Interviewer: What is the target?

Designer: An iron-containing alcohol dehydrogenase from Lachnospiraceae, possibly just one domain of it. The binder is a nanobody.

Interviewer: Here is the target sequence: MGYSLSVLTNRNQGIKAPIASESFYPQYAIVDPTLTWSMPADLTASAGIDVLSHAVEGYWSRLHQPICDVLAVYAAKLVLTNIRTVYKDPNNQAAREKMAAASLIAGLAFGQPKTTASHACSFPLTNLYHIPHGEACGLTLDFFIRLNGTKDFRTRELTSQLGFYDYEQFADAVQRLKRDLHLRTNLTDLHINEEKKEELIRLSHHANLKNNPVEVTDEDLRRLYDGLCD

And the starting nanobody: QVQLQESGGGLVQAGGSLRLSCAASGSDISLYINGWYRQAPGKQRELVAVIIADLTLYADSVKGRFTISRDNAKNTVYLQMDSLRPEDTAVYYCNAYRSGGKIYNYWGQGTQVTVSS

The predicted pose of the binder on its target:
């Protein structure tokens, strides 16, 4: 079962979309590639990782459905193949149009109700340590690719559809992507002690954690935060 | 609340064409991702085509033969079906979907398409 994509884009006007999502809307409300030409590189990186995280989570979520599955693979491929180009060359109009399409898909298809473990962990990171939302989701994404990949067929299916050999290669690619985009890969500089680490674990028990295809235990969360904090 | 009404189904010979329409009321259809699904007897409902703004997606089985489009002024989504095959025989359903702060997922009643050999 496969799907093919056709995209119609008016290059003189960019891609126009209605404003529909409450959680995405300031970032994705109007998608015109010429409006993003002056966007700082760090904002471009954070927004792109946000799209990738939502697409990946939307695919493996217990609330998945066929229309989202197709859009998730498409959006994730667009980010993986275009985000470095946009980061390095803000004037590359073709790459910006592809990133804009991925952002539109994320804004309409992959809202908070479908998010899972990576998004659940992002809330305390953003609220307590002021890490931008997309960056916070990306910070934990590779860990959950590995956790879910051990037991979940849909995680392995997504991995294969994205062109990776296995889920470990996919997780490694996400980690490398964060480095290439100069995004956080750890929390070491924040000097988070054991008491604060336990607070992060407790606050990561957001309702959306239950949407994760693999049960996430306190031991899993401790392993996550031990790895990020030292 | 969005209400979706399909029309344009019927009996057609193999190689023929049909145009399905999905008229929406109660909300602006352009606020949604729109899809056409189909369900043949004894089979599960399968996604056939999707439209979101300027982006279109098609199942491999219909690519090159079917075209999804949307007319925002008429609040209507279309599925142009050309080079029809007996295997395309199914009930076709229109869908309006989005997920932001809430999940919105609306379906039409379906329209029968029968392709005779």
């Amino acid at each position: 079962m496969g799907y093919s994509l056709s995209v119609l884009t008016n290059r003189n006007q960019g891609i126009k979309a209605p404003i529909a999502s409450e959680s995405f809307y300031p970032q994705y409300a109007i998608v015109d590639p010429t409006l993003t030409w002056s966007m700082p590189a760090d904002l471009t990186a954070s927004a792109g990782i946000d799209v990738l995280s939502h697409a990946v989570e939307g695919y493996w979520s217990r609330l998945h459905q066929p229309i989202c599955d197709v859009l998730a693979v498409y959006a994730a491929k667009l980010v993986l193949t275009n985000i470095r180009t946009v980061y390095k060359d803000p004037n590359n109009q073709a790459a910006r149009e592809k990133m804009a399409a991925a952002s539109l898909i994320a804004g309409l298809a992959f809202g908070q109700p479908k998010t899972t473990a990576s998004h659940a962990c992002s809330f305390p990171l953003t609220n307590l340590y002021h890490i931008p939302h997309g960056e916070a989701c990306g910070l934990t994404l590779d860990f959950f690719i590995r956790l879910n990949g051990t037991k979940d067929f849909r995680t392995r299916e997504l991995t294969s559809q994205l062109g990776f050999y296995d889920y470990e290669q996919f997780a490694d690619a996400v980690q490398r992507l964060k480095r290439d985009l100069h995004l956080r890969t750890n929390l070491t500089d924040l000097h988070i002690n054991e008491e604060k680490k336990e607070e992060l674990i407790r606050l990561s028990h957001h309702a959306n954690l239950k949407n994760n295809p693999v049960e996430v235990t306190d031991e899993d969360l401790r392993r996550l935060y031990d790895g990020l904090c030292d | 609340q969005v209400q979706l009404q399909e029309s344009g189904g019927g009996l057609v010979q193999a190689g023929g064409s049909l145009r399905l329409s999905c008229a929406a009321s109660g909300s602006d259809i352009s606020l949604y991702i729109n899809g056409w699904y189909r369900q043949a007897p004894g089979k599960q409902r399968e996604l056939v085509a999707v439209i979101i703004a300027d982006l279109t997606l098609y199942a491999d089985s219909v690519k090159g033969r079917f075209t999804i489009s949307r007319d925002n002024a008429k609040n209507t989504v279309y599925l142009q079906m050309d080079s029809l095959r007996p295997e395309d025989t199914a009930v076709y359903y229109c869908n309006a979907y989005r997920s932001g702060g809430k999940i919105y997922n609306y379906w039409g009643q379906g329209t029968q398409v029968t392709v005779s050999s």

Where is the site?

Designer: It combines a strand, target residues Tyr3 to Val7, with two largely helical, hydrophobic stretches, Gln65 to Tyr74 and Leu104 to Lys114. Numbering runs sequentially along each chain, not by an antibody scheme. All structures and outcomes here are computed predictions, untested by experiment.

Interviewer: Each variant is compared with the reference, the best design so far. Binder Tyr58, in CDR2, grazes target Ser4 and Ser6. Tighter or looser predicted binding after Tyr58 to Trp?

Designer: Much looser, with no reliable pose predicted. The larger ring may not fit beside the strand, though such light contacts hardly explain the drop.

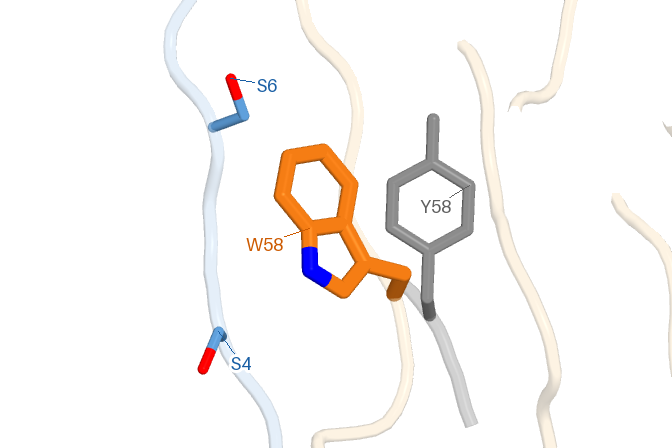
Binder Tyr58 to Trp near target Ser4 and Ser6, with the old side chain gray, the new one orange and target residues blue. Throughout, dashed lines are the polar contacts of just the one model drawn; a bond that most other predictions lack is treated as absent in the text.

Interviewer: Next come Leu31 to Asn in CDR1, Ile52 to Val in CDR2 and Ser99 to Gly in CDR3. Leu31 rests on target Pro18, and Ile52 on Leu104, Ile105 and Leu108. Ser99 touches target Lys114 and makes backbone hydrogen bonds with Leu108 and Gly111. Do these replacements reduce predicted binding?

Designer: No, they increase it, and this becomes the reference. Asn31 and Val52 touch the target only lightly. Gly99 keeps both backbone bonds, and binder Gly100 gains one with target Leu108, although some contacts with the strand and Lys114 go. Glycine may let the loop settle better, but no single replacement can be credited.

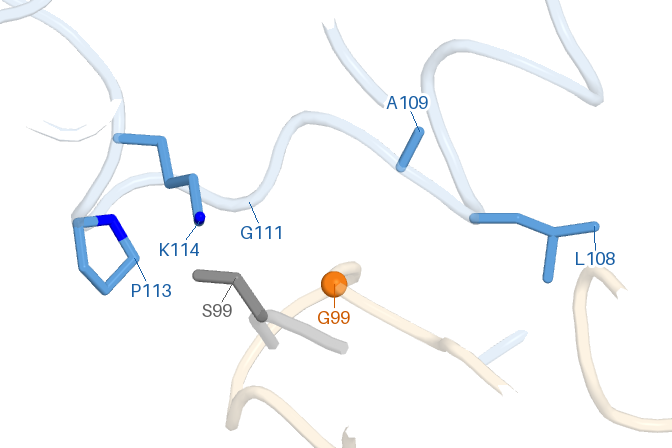
Ser99 to Gly, with target Leu108, Gly111 and Lys114.

Interviewer: Binder Tyr97, in CDR3, lies against target Gln65, Ile67, Cys68 and Ala109, and hydrogen-bonds to the Ala109 backbone. Tell me if Tyr97 to Val compromises modelled binding.

Designer: Yes, severely, and no convincing pose emerges. Valine probably lacks the reach to fill that space, and its side chain cannot hydrogen-bond.

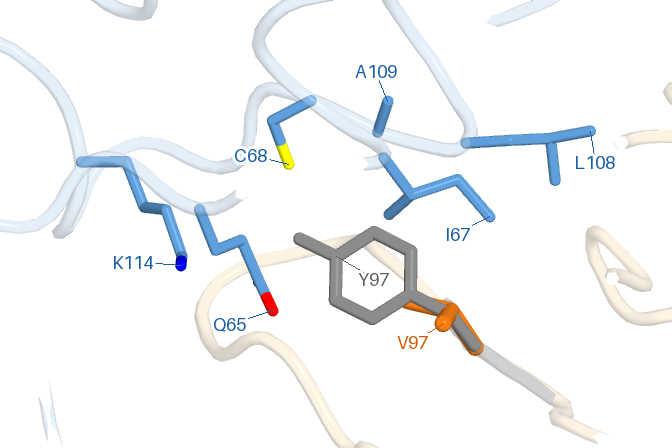
Tyr97 to Val, with target Gln65, Ile67, Cys68 and Ala109.

Interviewer: Binder Tyr106, in CDR3, has no stable contact with the target. Is predicted binding preserved in the Tyr106 to Asn variant?

Designer: Yes, essentially preserved. Asn106 makes no lasting contact either, which may explain the tolerance. The pose moves and binder Ile103 leaves target Lys114. The reference stays.

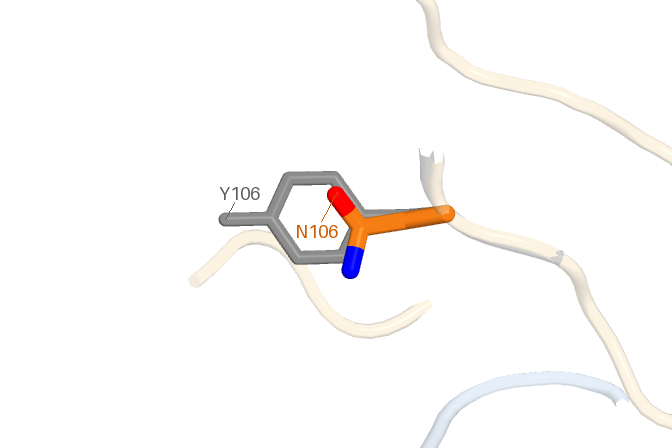
Tyr106 to Asn, with no target residue close enough to draw.

Interviewer: Binder Gly99 bonds through its backbone to target Leu108 and Gly111, Gly100 bonds to Leu108, and Ile103 touches Lys114. How does predicted binding shift, if at all, with Gly99 to Asp, Gly100 to Arg and Ile103 to Met?

Designer: Sharply downward, leaving no dependable pose. Charged side chains may crowd a turn that approaches backbone first, but the three effects cannot be separated.

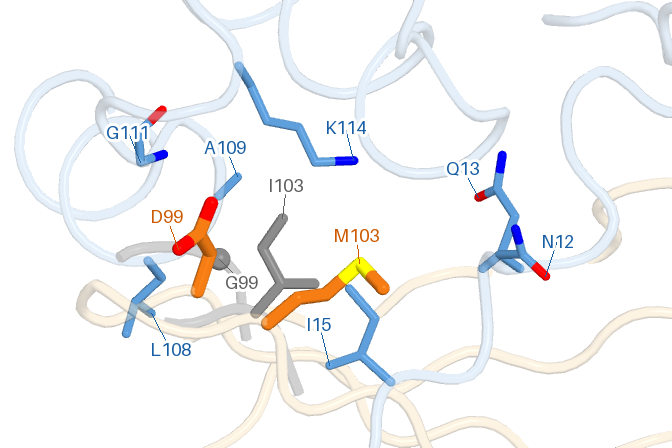
Gly99 to Asp and Ile103 to Met, with target Leu108, Gly111 and Lys114.

Interviewer: Binder Ala59, in CDR2, just brushes target Tyr3. Tighter or looser in the model after Ala59 to Asp?

Designer: Far looser. Asp59 finds no steady partner and the pose changes. Binder Ile33 and Leu47 lose target Ile67, and binder Tyr37 loses Pro66. A charge at this edge may disturb the neighbouring hydrophobic packing.

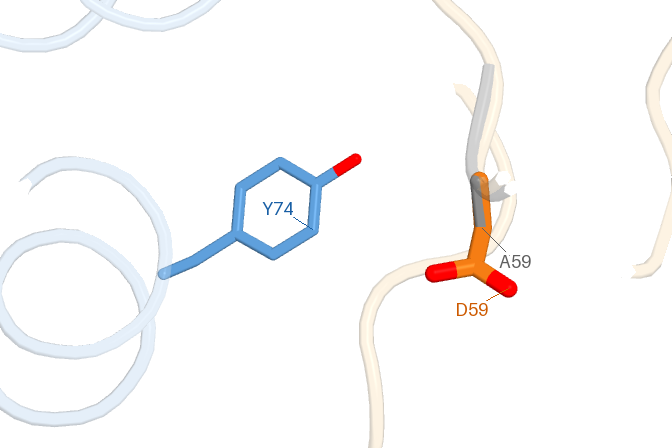
Ala59 to Asp, with target Tyr74.

Interviewer: Binder Tyr104, in CDR3, makes no consistent target contact. Does Tyr104 to Ala reduce predicted binding?

Designer: Yes, it reduces it. Ala104 has no stable contact either. As the pose moves, binder Thr56 and Leu57 pick up target Leu8 and Leu5 respectively, while binder Ile103 loses Lys114. The contacts don't explain the decline; perhaps the ring supports the loop's shape.

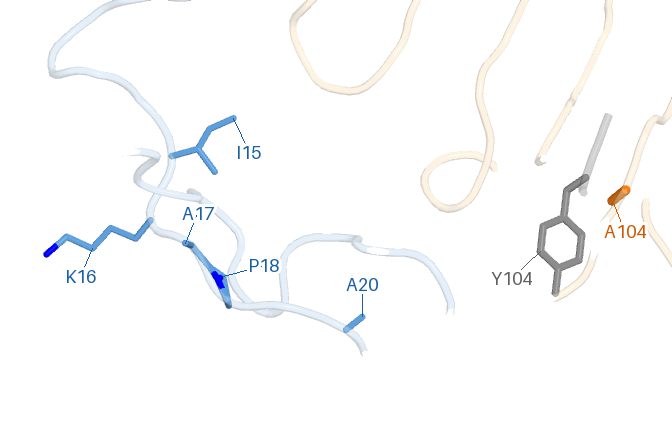
Tyr104 to Ala, with target Ile15, Lys16 and Pro18.

Interviewer: Back to binder Tyr97, which sits against target Ile67 and Cys68 and bonds to Ala109. Tell me if Tyr97 to Arg compromises expected binding.

Designer: Yes, heavily; the prediction cannot place the binder with confidence. Arginine is long and can donate hydrogen bonds, so together with valine it suggests that this spot needs the flat, uncharged ring.

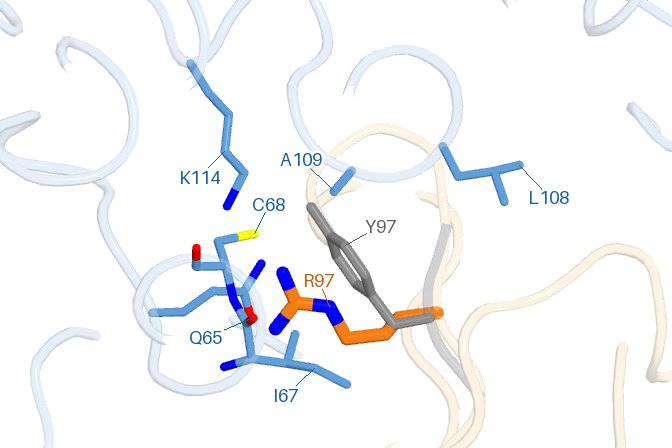
Tyr97 to Arg, with target Ile67, Cys68 and Ala109.

Interviewer: Binder Ile33, in CDR1, nestles among target Ile67, Leu71, Leu108 and Ala109. Is modelled binding preserved with Ile33 to Ala?

Designer: No, it's greatly reduced, and the pose becomes uncertain. Alanine probably leaves a gap where isoleucine's shape fits both helical stretches.

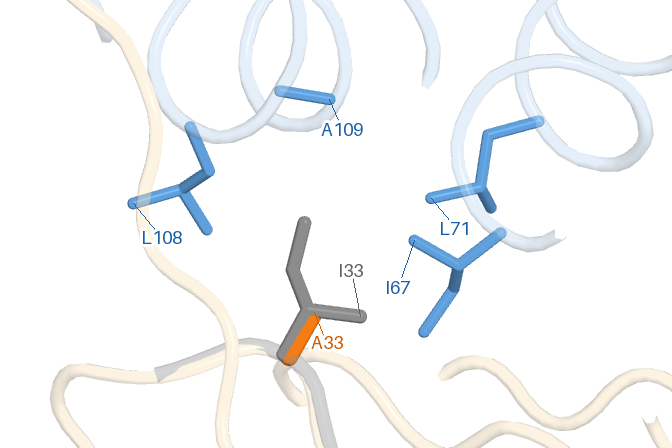
Ile33 to Ala, with target Ile67, Leu71, Leu108 and Ala109.

Interviewer: Binder Leu57, in CDR2, rests on target Val70 and Tyr74. Tyr97 holds its place by Ile67 and Ala109, and binder Arg98 touches target Leu108 and hydrogen-bonds to Tyr25. How does predicted binding shift with Leu57 to Asp, Tyr97 to Asn and Arg98 to Lys?

Designer: Steeply downward, with no trustworthy pose. Losing Tyr97 could suffice, given its single replacements. Aspartate also seems ill suited to a hydrophobic patch, but its share is unknown.

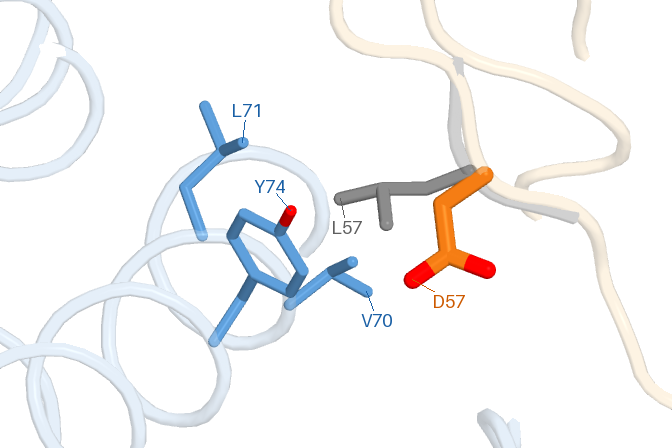
Leu57 to Asp, with target Val70, Leu71 and Tyr74.

Interviewer: Binder Asn31 only skims target Leu108. Tighter or looser predicted binding after Asn31 to Met?

Designer: Neither, really. The pose moves and Met31 makes no lasting contact, so this position seems to contribute little. The reference keeps Asn31.

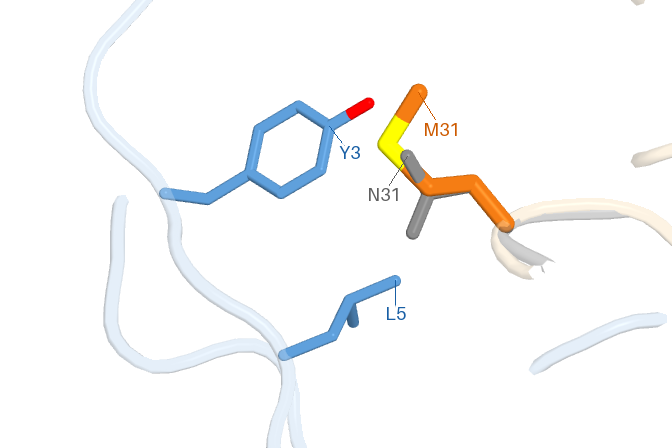
Asn31 to Met, with target Tyr3 and Leu5.

Interviewer: Now Ile33 to Met, Gly99 to Tyr and Lys102 to Gln. Ile33 sits in the cluster around target Leu71, Gly99 bonds with target Leu108 and Gly111, and Lys102, in CDR3, has no steady partner. Do they reduce modelled binding?

Designer: Yes, drastically, and no firm pose remains. Methionine may fit the cluster poorly, or tyrosine may obstruct the backbone pairing; this variant cannot assign the blame.

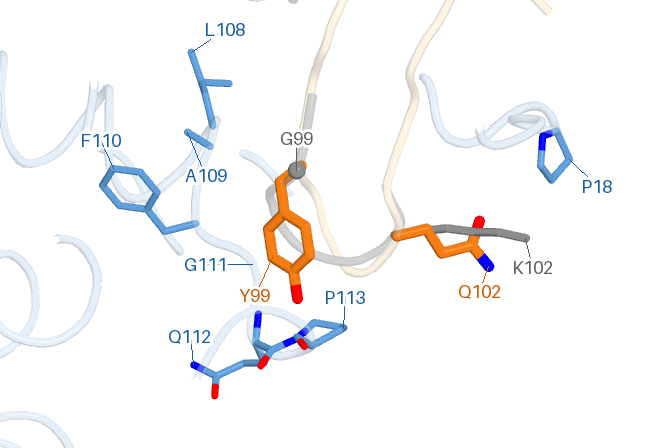
Gly99 to Tyr and Lys102 to Gln, with target Leu108, Gly111 and Gln112.

Interviewer: Binder Leu57 lies on target Val70 and Tyr74. Tell me if Leu57 to Phe compromises predicted binding.

Designer: It doesn't; it strengthens it, giving a new reference. Phe57 keeps both contacts and adds target Leu5 and Leu71, so the broader ring probably bridges strand and helix better. The pose adjusts, bringing binder Tyr37 onto target Ile67. Binder Leu47 and Leu55 each give up a contact, and Asn105 loses its hydrogen bond to target Gln65.

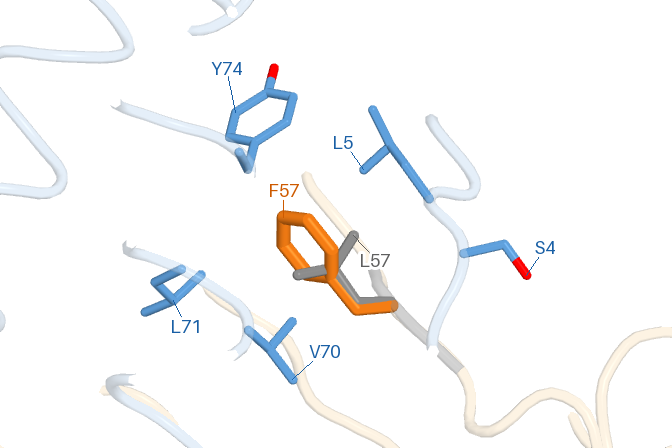
Leu57 to Phe, with target Leu5, Val70, Leu71 and Tyr74.

Interviewer: In this reference's CDR3, Asn95 grazes target Ile67 and Arg98 grazes Leu108. Tyr97 still meets target Ile67 and Cys68 and bonds to Ala109. Is predicted binding preserved with Asn95 to Tyr, Tyr97 to Thr and Arg98 to Val?

Designer: No, it's much reduced, without a credible pose. Threonine is about as short as valine, so losing the Tyr97 ring is a likely cause, though the other replacements may contribute.

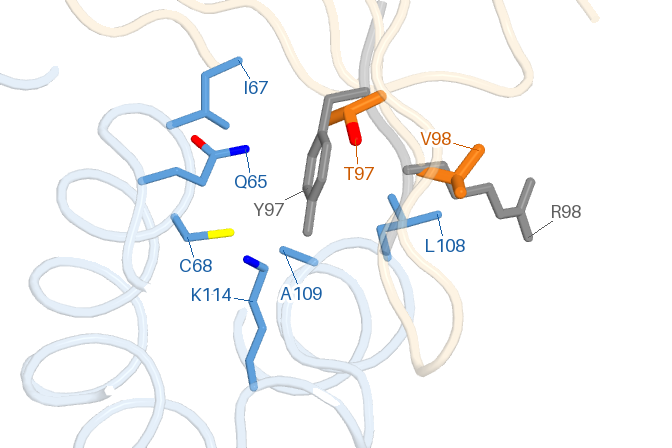
Tyr97 to Thr and Arg98 to Val, with target Ile67, Cys68, Leu108 and Ala109.

Interviewer: Binder Ile33 now contacts target Leu71, Leu108 and Ala109. How does predicted binding shift with Ile33 to Met alone?

Designer: Far downward. Met33 keeps both leucines but loses Ala109, and the pose moves. Binder Tyr97 loses its packing and hydrogen bond with Ala109, and Tyr37 leaves target Ile67. Since alanine also fares badly, isoleucine's branched shape seems to matter beyond its hydrophobicity.

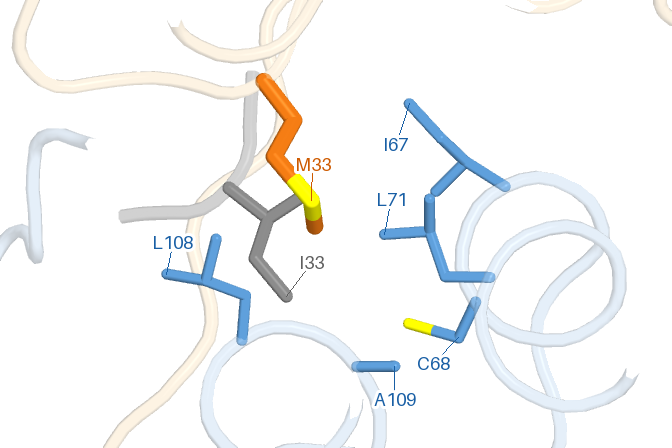
Ile33 to Met, with target Leu71, Leu108 and Ala109.

Interviewer: Which design is best overall?

Designer: The one carrying Leu31 to Asn, Ile52 to Val, Ser99 to Gly and Leu57 to Phe. It is predicted to bind far better than the start, with a confidently modelled interface.

Its sequence is: QVQLQESGGGLVQAGGSLRLSCAASGSDISNYINGWYRQAPGKQRELVAVIVADLTFYADSVKGRFTISRDNAKNTVYLQMDSLRPEDTAVYYCNAYRGGGKIYNYWGQGTQVTVSS

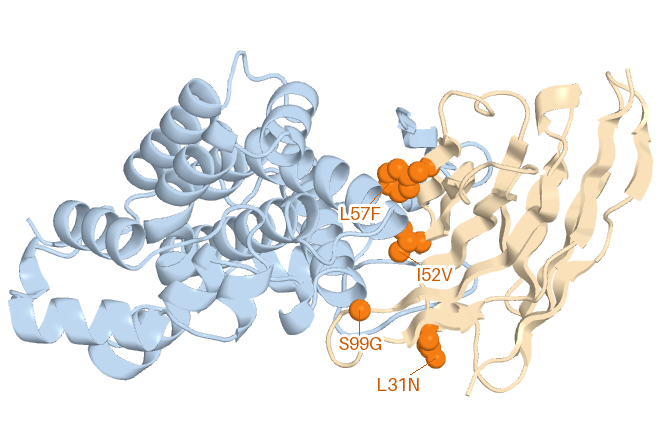
The final complex, with the target pale blue, the binder pale orange and side chains that differ from the start as orange spheres.

Interviewer: What does this target want from a binder?

Designer: The predictions favor a closely fitted hydrophobic face. Binder position 33 wants branched isoleucine against target Leu71, Leu108 and Ala109. Position 97 wants tyrosine, covering target Ile67 and Cys68 and bonding to the Ala109 backbone. At 57, phenylalanine is favored, spanning target Leu5, Val70, Leu71 and Tyr74.

Around these, binder Tyr37, Leu47 and Val50 cover the target's Pro66 and Ile67 patch, while Leu47 and Asp60 hydrogen-bond to the strand. Glycines at 99 and 100 pair with the target backbone around Leu108, though their evidence comes only from combined replacements.

Binder positions 31 and 106 appear tolerant. The predictions argue against altering Ile33 or Tyr97, adding bulk or charge at the glycines, and placing tryptophan at 58, aspartate at 59 or alanine at 104, even though those three positions make little direct contact.